Side-chain substitutions in a minibinder against SsuB 1

The target was the aliphatic sulfonates import ATP-binding protein SsuB 1, with this sequence: MSTEPIAVSITGLRKSFGDKTVLDGVDLTIRRGEFVVLLGPSGTGKTTLLRLLTGLEVPDAGEVLVPGRRTTVYQEPRLIPSKRVLANVLVGLRRTRSNRAAGLAALAEVQLDGKADQWPATLSGGEAQRAALARALVREPELLLLDEPFAALDALTRLRMQDLVGDLVARHRPAVLMVTHDVDEAVRLADRVIVLDRGRFAVDTAITAPRPRERADPDILRYQTEFLAHLGVGGSDRRPIRSAS

The starting design was a minibinder of 63 residues: MEKVKIKKEDGSILEIPKESILGDFPEGYRFYARYKGQILEIIADPNPDNPLEFLDAKVTIEK

A model of the two together, with the target as the first chain:
Amino acid sequence: MSTEPIAVSITGLRKSFGDKTVLDGVDLTIRRGEFVVLLGPSGTGKTTLLRLLTGLEVPDAGEVLVPGRRTTVYQEPRLIPSKRVLANVLVGLRRTRSNRAAGLAALAEVQLDGKADQWPATLSGGEAQRAALARALVREPELLLLDEPFAALDALTRLRMQDLVGDLVARHRPAVLMVTHDVDEAVRLADRVIVLDRGRFAVDTAITAPRPRERADPDILRYQTEFLAHLGVGGSDRRPIRSAS
Amino acid sequence: MEKVKIKKEDGSILEIPKESILGDFPEGYRFYARYKGQILEIIADPNPDNPLEFLDAKVTIEK
């Protein structure tokens, strides 16, 4: 058990919409510097859990405790088209010399240092997402929420972005909750992988393999096989559920 | 009734009752509101001289 302070505490969290129970009494603790990935098929409670953490939804029961300094990076970068890239990174911050320097440093961290004066429309999808990451990290969040952050990217861009996110969170040490359906990125990035199934956490597995993690590593392949089996329970390719330990 | 004034990128103005804002405002530039039966995401630059006014807003419907 890590000795880092608790950043997120979820206790007995329940949420239903009409007669459909989406979260059925879940518990979750995330510590500072811990990267947790929530896996599940489309249409599960993953989005609802993010909405509960962001305040878009209200719990039916239980408690959600989150840091005041938190930010979300969505699948779409959600940049303001009428602001240049640096202005997007600094949106909501006073335009001091110190904040401008921090914004430029954040853009350099995401490999956009030459793009500060560009307009969002000139960016590739990967570049726009890097700008959104810089915007999130310049605020020094205690909690970083990532909602399918790589889903719209092609395969090569996705791998590069995953590595970038891994490096950024290793340096900045926020608590992280990433929601995805992609087992490969979960095993690549996470300290813990949780599978949400029918309103409950079916799996909560620590990924103990050292970073960097290579896809062909036997330990990585074992984790991937484990999580695919849990996700396959709801699909046409059914496999036995293996116990998480 | 206190209202939040949102100046959109296209020059139009959206006024939302303050009580319609959902949740807190942790990022300082992004918030959500229930408006005309929909949830809106507002990403905007706060006016430093008026805490109830937001500038250059990107407003989208949240699913």

The site on the target was rich in positive charge, with Arg78, Lys83 and Arg95 in loops and Arg135 and Arg139 on a helix. Among them lay the nonpolar side chains of Leu56, Ile80 and Val91, and a strand carrying Thr71, Thr72 and Tyr74. The binder met this surface with several strands and loops.

All structures and outcomes here came from computation, and none was measured in an experiment. Each variant was built on and compared with the best design so far, called the parent.

The first variant combined L22K and E62K, and was a large predicted regression from the parent. Both positions sat in binder loops, where Leu22 had grazed target Gly55 and Leu56, and Glu62 had formed a salt bridge with target Arg78. The variant could not be placed reliably on the target, so its contacts were unknown. Adding lysines against an already positive surface plausibly caused repulsion, though neither substitution could be blamed alone. Both were discarded.

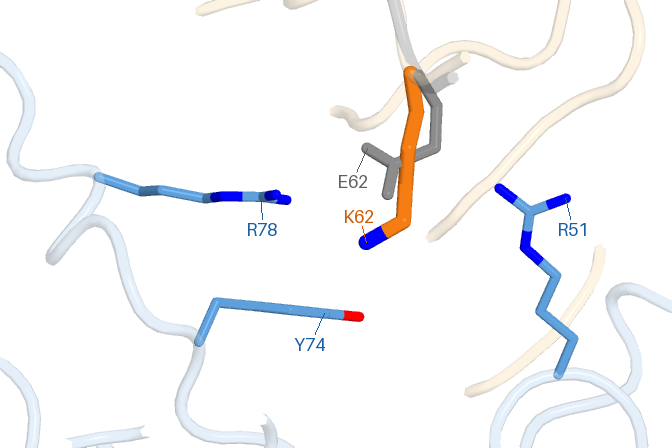
Binder substitution E62K, with the old side chain in gray, the new one in orange, and target Arg51, Tyr74 and Arg78 in blue. Only one of the repeated predictions is pictured each time, with dashes for its possible hydrogen bonds; a bond that most other predictions lack is treated as absent in the text.

With D45E, the binder's modelled grip on the target loosened. Asp45, on the binder's fourth strand, had made salt bridges with target Lys83 and Arg95, rested against Val91 and hydrogen-bonded to the backbone of Gly92. No dependable structure of the complex emerged with glutamate. Since the charge was unchanged, the likely problem was reach: an extra methylene can carry a carboxylate past the spot where it satisfies several partners. Asp45 stayed.

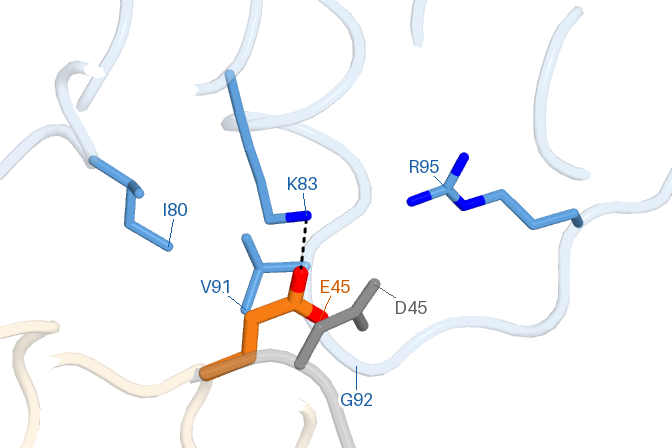
Binder substitution D45E, shown with target Ile80, Lys83, Val91, Gly92 and Arg95.

What D56E did to predicted binding was weaken it. Asp56, in a binder loop, had also formed a salt bridge with target Lys83, and lengthening it left the binder's position uncertain. Glutamate has another rotatable bond to immobilize, so the shorter acid may have held this lysine at less cost. The starting design remained the parent.

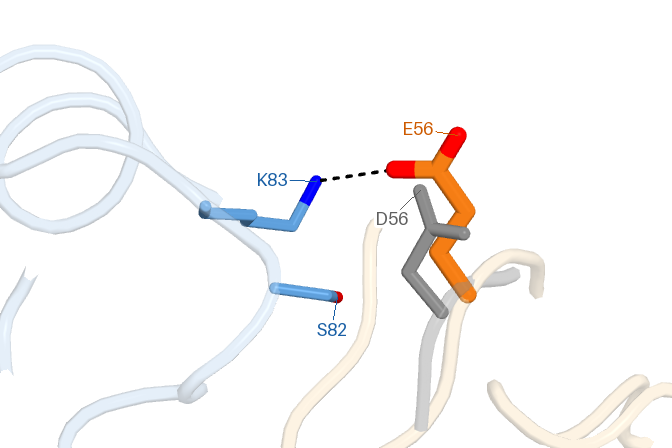
Binder substitution D56E beside target Ser82 and Lys83.

When R30Q and E62L were assessed together, the binder was predicted to outperform the parent by a wide margin. Arg30, on the binder's third strand, had hydrogen-bonded to the backbone of target Thr72 and leaned on Tyr74, but its charge lay close to target Arg78 and Arg135. Glutamine kept the hydrogen bond without that charge. At binder position 62, leucine gave up the salt bridge to target Arg78 for light contact with Arg51, Leu56, Tyr74 and Arg78.

Elsewhere, binder Leu22 and Ile39 came to rest on target Leu56, and binder Arg34 hydrogen-bonded to its backbone. Binder Asp24 and Pro26 lost touch with target Arg70, and a hydrogen bond from binder Glu9 to target Ser82 disappeared. Relief of repulsion was a reasonable explanation for the gain, but the share of each substitution could not be separated. Both were carried forward in the new parent.

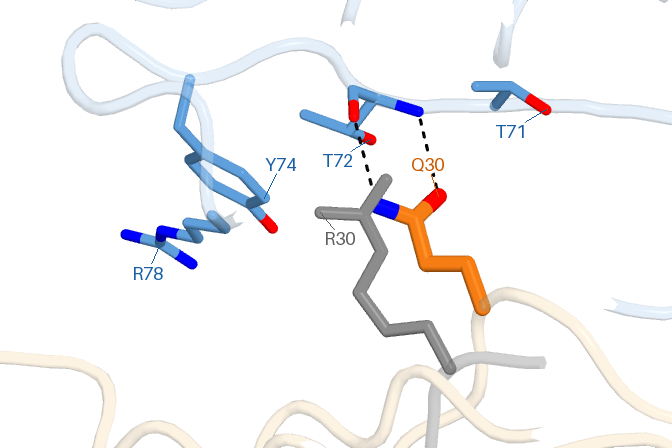
Binder substitution R30Q, shown with target Thr71, Thr72, Tyr74 and Arg78.

The Y32F change hurt computed binding severely. Tyr32, on the binder's third strand, had lain against target Leu56 and hydrogen-bonded to target Tyr74. Phenylalanine preserved the contact with Leu56 but had no hydroxyl to offer Tyr74, and new hydrogen bonds between binder Glu9 and target Ser82 did not compensate. A large loss from so small a deletion suggested that the hydroxyl was an important anchor. Tyrosine was retained.

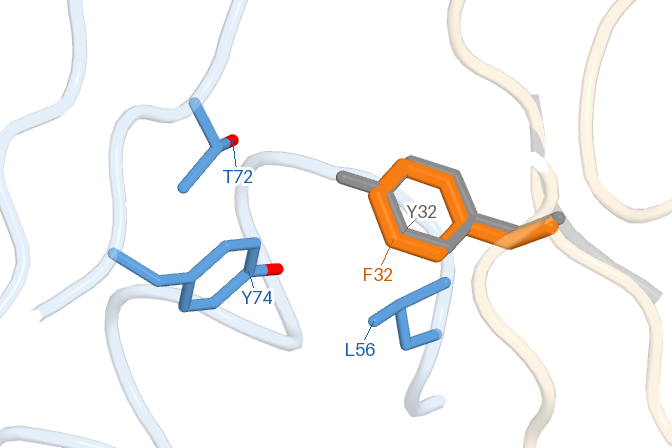
Binder substitution Y32F near target Leu56, Thr72 and Tyr74.

I39L rendered the binder less potent at binding the target in the prediction. Ile39, on the binder's fourth strand, had contacted target Leu56. Leucine did the same and also reached target Arg51, while binder Asp45 gained contact with target Val91. These contacts did not explain the loss. One possibility was that isoleucine, branched close to the backbone, suited a strand better. The substitution was dropped.

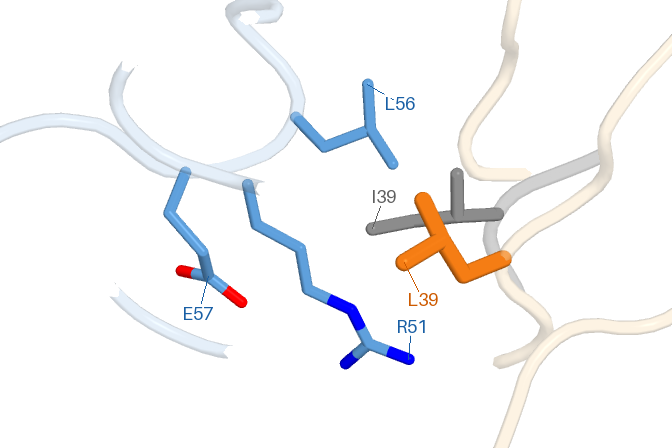
Binder substitution I39L, shown with target Arg51, Leu56 and Glu57.

The variant pairing E41D with K63D marked a steep regression from the parent in predicted binding. Glu41, on the binder's fourth strand, had lain across target Tyr74 and Arg78 and formed a salt bridge with the latter. The shorter aspartate kept its interactions with Arg78 but no longer reached Tyr74. At the binder's C terminus, the backbone hydrogen bond from Lys63 to target Arg51 gave way to a glancing contact. Either loss could have mattered, and a gained contact between binder Asp45 and target Val91 did not offset them. Extra negative charge was evidently not enough, even on this positive surface, and neither substitution was kept.

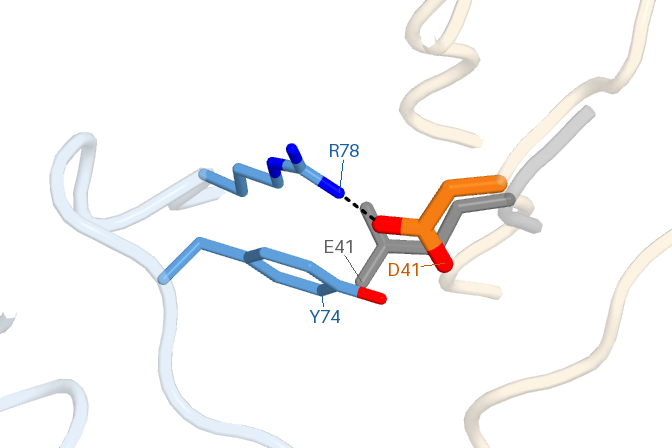
Binder substitution E41D beside target Tyr74 and Arg78.

The modelled grip of the variant carrying Y32L and K58R loosened sharply. In the parent, binder Tyr32 had engaged target Leu56 and Tyr74, while Lys58, on the binder's sixth strand, had lain against target Arg78 and Ile80. The variant had no trustworthy bound arrangement. Leucine removed both the ring and the hydroxyl at position 32, which might have sufficed given the Y32F result, and the effect of arginine alone remained unknown. The parent was unchanged.

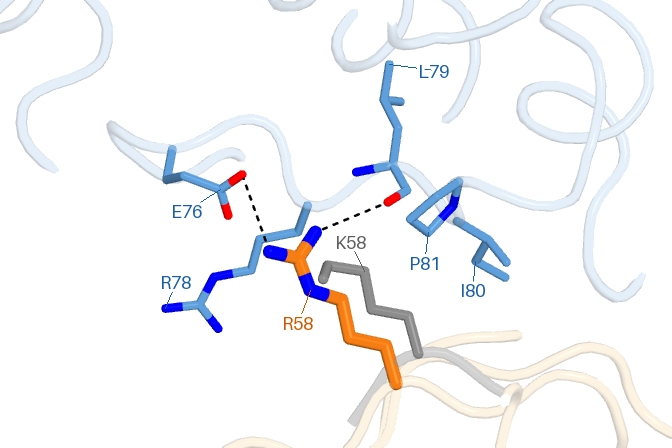
Binder substitution K58R, shown with target Glu76, Arg78, Leu79, Ile80 and Pro81.

What R34Y and T60Q together did to expected binding was weaken it greatly. Arg34, on the binder's third strand, had hydrogen-bonded to the backbone of target Leu56, and Thr60, on its sixth strand, had contacted target Arg78. The new side chains could not be located on the target with any certainty. Tyrosine may have been unable to reproduce arginine's hydrogen bond, or glutamine may have fitted less well than the compact, strand-favoring threonine. Both were set aside.

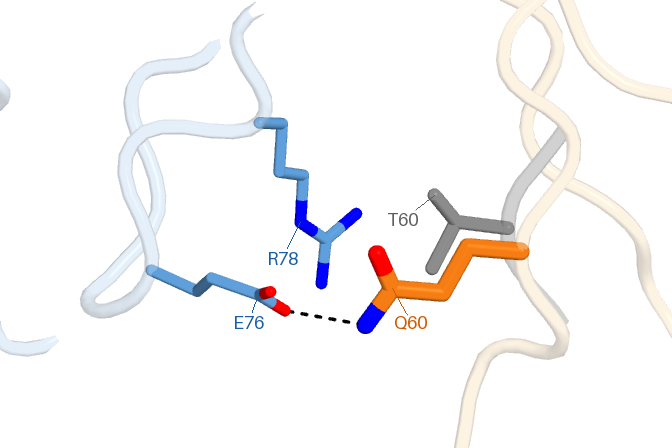
Binder substitution T60Q near target Glu76 and Arg78.

The combination of D45G and K58I hurt predicted binding badly. Glycine at binder position 45 lost the salt bridges to target Lys83 and Arg95 and the hydrogen bond to Gly92, leaving only faint contact with Val91 and Gly92. Binder Ile58 settled against target Leu79, Ile80 and Pro81, where lysine had met Arg78 and Ile80. Given the sensitivity seen with D45E, the missing aspartate was the likelier cause, although this pair could not prove it. Neither was adopted.

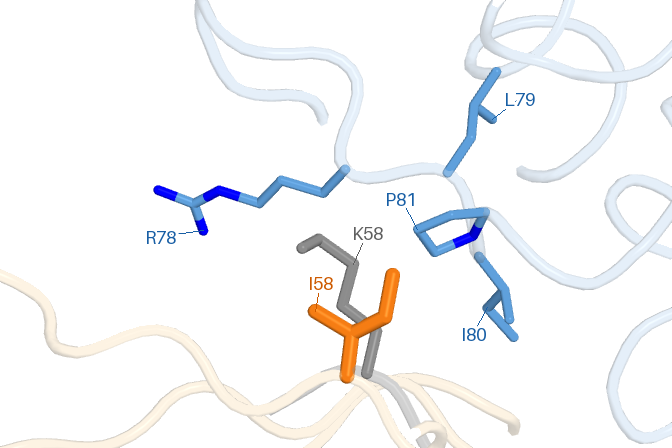
Binder substitution K58I, shown with target Arg78, Leu79, Ile80 and Pro81.

I43D rendered the design a far less potent binder by computation. Ile43, on the binder's fourth strand, had only brushed target Arg78, Ile80, Val91 and Arg135, and the aspartate variant gave no reliable complex. Despite the nearby arginines, a carboxylate beside target Ile80 and Val91 may have been stripped of water without finding a well-placed partner. Aspartate is also a poor strand former. Isoleucine stayed.

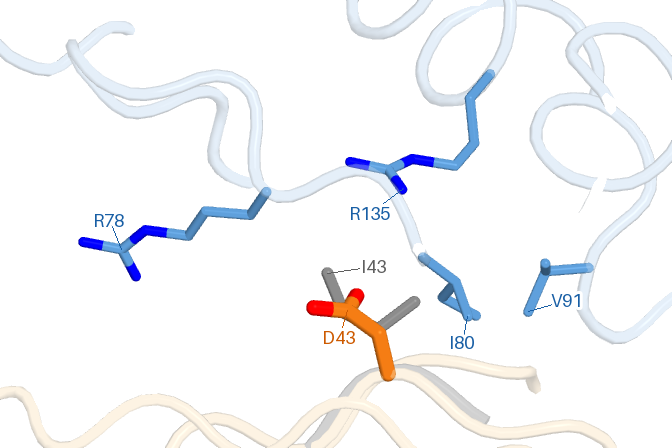
Binder substitution I43D, with the variant laid onto the parent's pose, near target Arg78, Ile80, Val91 and Arg135.

On assessment of Q30Y, the binder was predicted to underperform the parent by a long way. Binder Gln30 had hydrogen-bonded to the backbone of target Thr72. Tyrosine instead pressed against target Tyr74 and Arg78 and hydrogen-bonded to Arg78, and the whole binder shifted. Binder Glu9 moved from target Ile80 and Pro81 to Ser82, binder Asp24 regained its salt bridge with target Arg70, and binder Leu22 left target Leu56. The bulky ring seemed to win local contacts at the expense of the overall fit, and it was not kept.

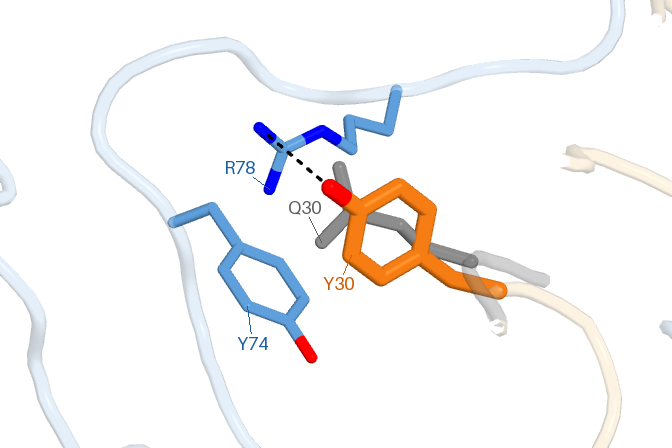
Binder substitution Q30Y, with the old binder laid onto the new pose, beside target Tyr74 and Arg78.

A variant joining Q30Y to E41L was a major predicted regression from the parent. Binder Gln30 had bonded to target Thr72, and binder Glu41 had held target Tyr74 and Arg78, but where their replacements lay was unresolved. Leucine could not form the salt bridge to Arg78. Because Q30Y had been damaging alone, however, the result showed only that E41L did not rescue it. The parent stood.

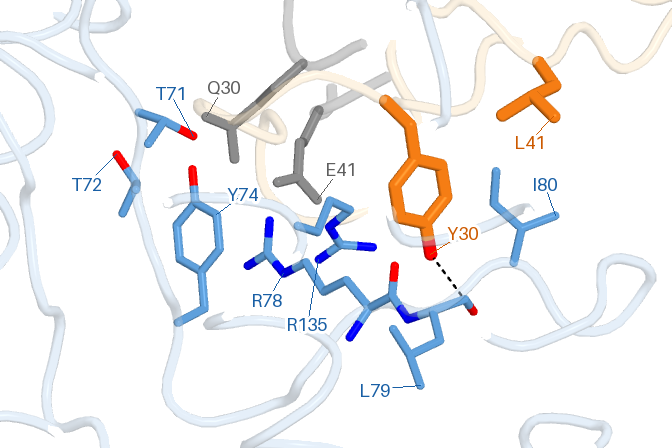
Binder substitutions Q30Y and E41L, shown with target residues including Thr72, Tyr74, Arg78 and Arg135.

The computed grip of the K58L variant on the target tightened. Leucine on the binder's sixth strand lay against target Arg78 and Ile80, just as lysine had. Binder Ile43 also gained contact with target Arg135, and binder Asp45 with target Val91. The likely benefit was that leucine supplied similar nonpolar contact without holding a positive charge near Arg78. This variant became the parent.

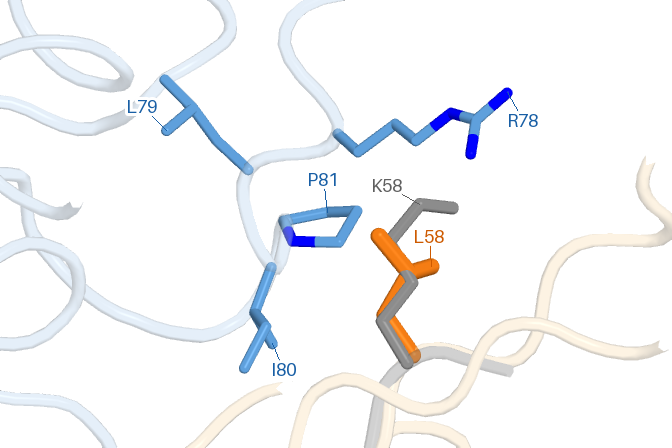
Binder substitution K58L beside target Arg78, Leu79, Ile80 and Pro81.

What L58G did to predicted binding was leave it about as it was. Glycine retained only a trace of contact with target Ile80. Binder Tyr29 and Ile43 gained contacts with target Thr71 and Val91, respectively, while binder Glu9, Asp45 and Asp56 lost their respective packing against target Pro81, Val91 and Lys83. That the side chain could go at so little cost suggested that K58L had helped mainly by removing lysine, with leucine's own packing adding little. With no gain from glycine, Leu58 was retained.

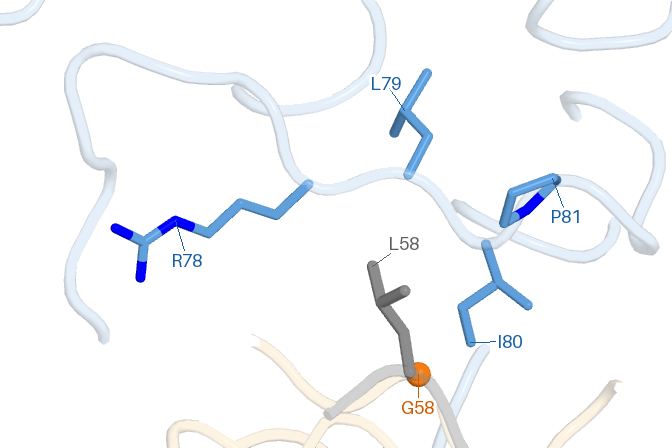
Binder substitution L58G, shown with target Arg78, Leu79, Ile80 and Pro81.

The best design overall carried R30Q, K58L and E62L. It was predicted to bind far better than the starting design, and its interface was modelled with confidence.

Its sequence was: MEKVKIKKEDGSILEIPKESILGDFPEGYQFYARYKGQILEIIADPNPDNPLEFLDALVTILK

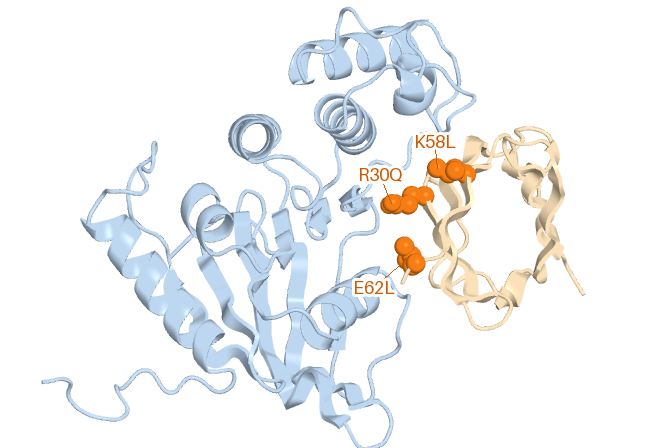
The whole final complex, with the target in pale blue, the binder in pale orange, and the side chains changed by R30Q, K58L and E62L as orange spheres.

The predictions favored a binder that met this target's positive charges with acids of the appropriate length: Asp45 for target Lys83 and Arg95, Asp56 for Lys83, and probably the longer Glu41 for target Arg78 and Tyr74. They also favored Tyr32, with its hydroxyl directed at target Tyr74, and isoleucines at binder positions 39 and 43, facing target Leu56 and Ile80. Position 58 did well with an uncharged residue, whether leucine or glycine. A neutral hydrogen-bonding glutamine at position 30 and a nonpolar leucine at position 62 were favored as a pair.

The things to avoid, by the same predictions, were positive side chains close to target Arg78, a bulky ring at binder position 30, an acid at position 43, and lengthened acids at positions 45 and 56. Even conservative substitutions could cost predicted affinity, which suggested that this site rewarded the reach and shape of a side chain as well as its charge.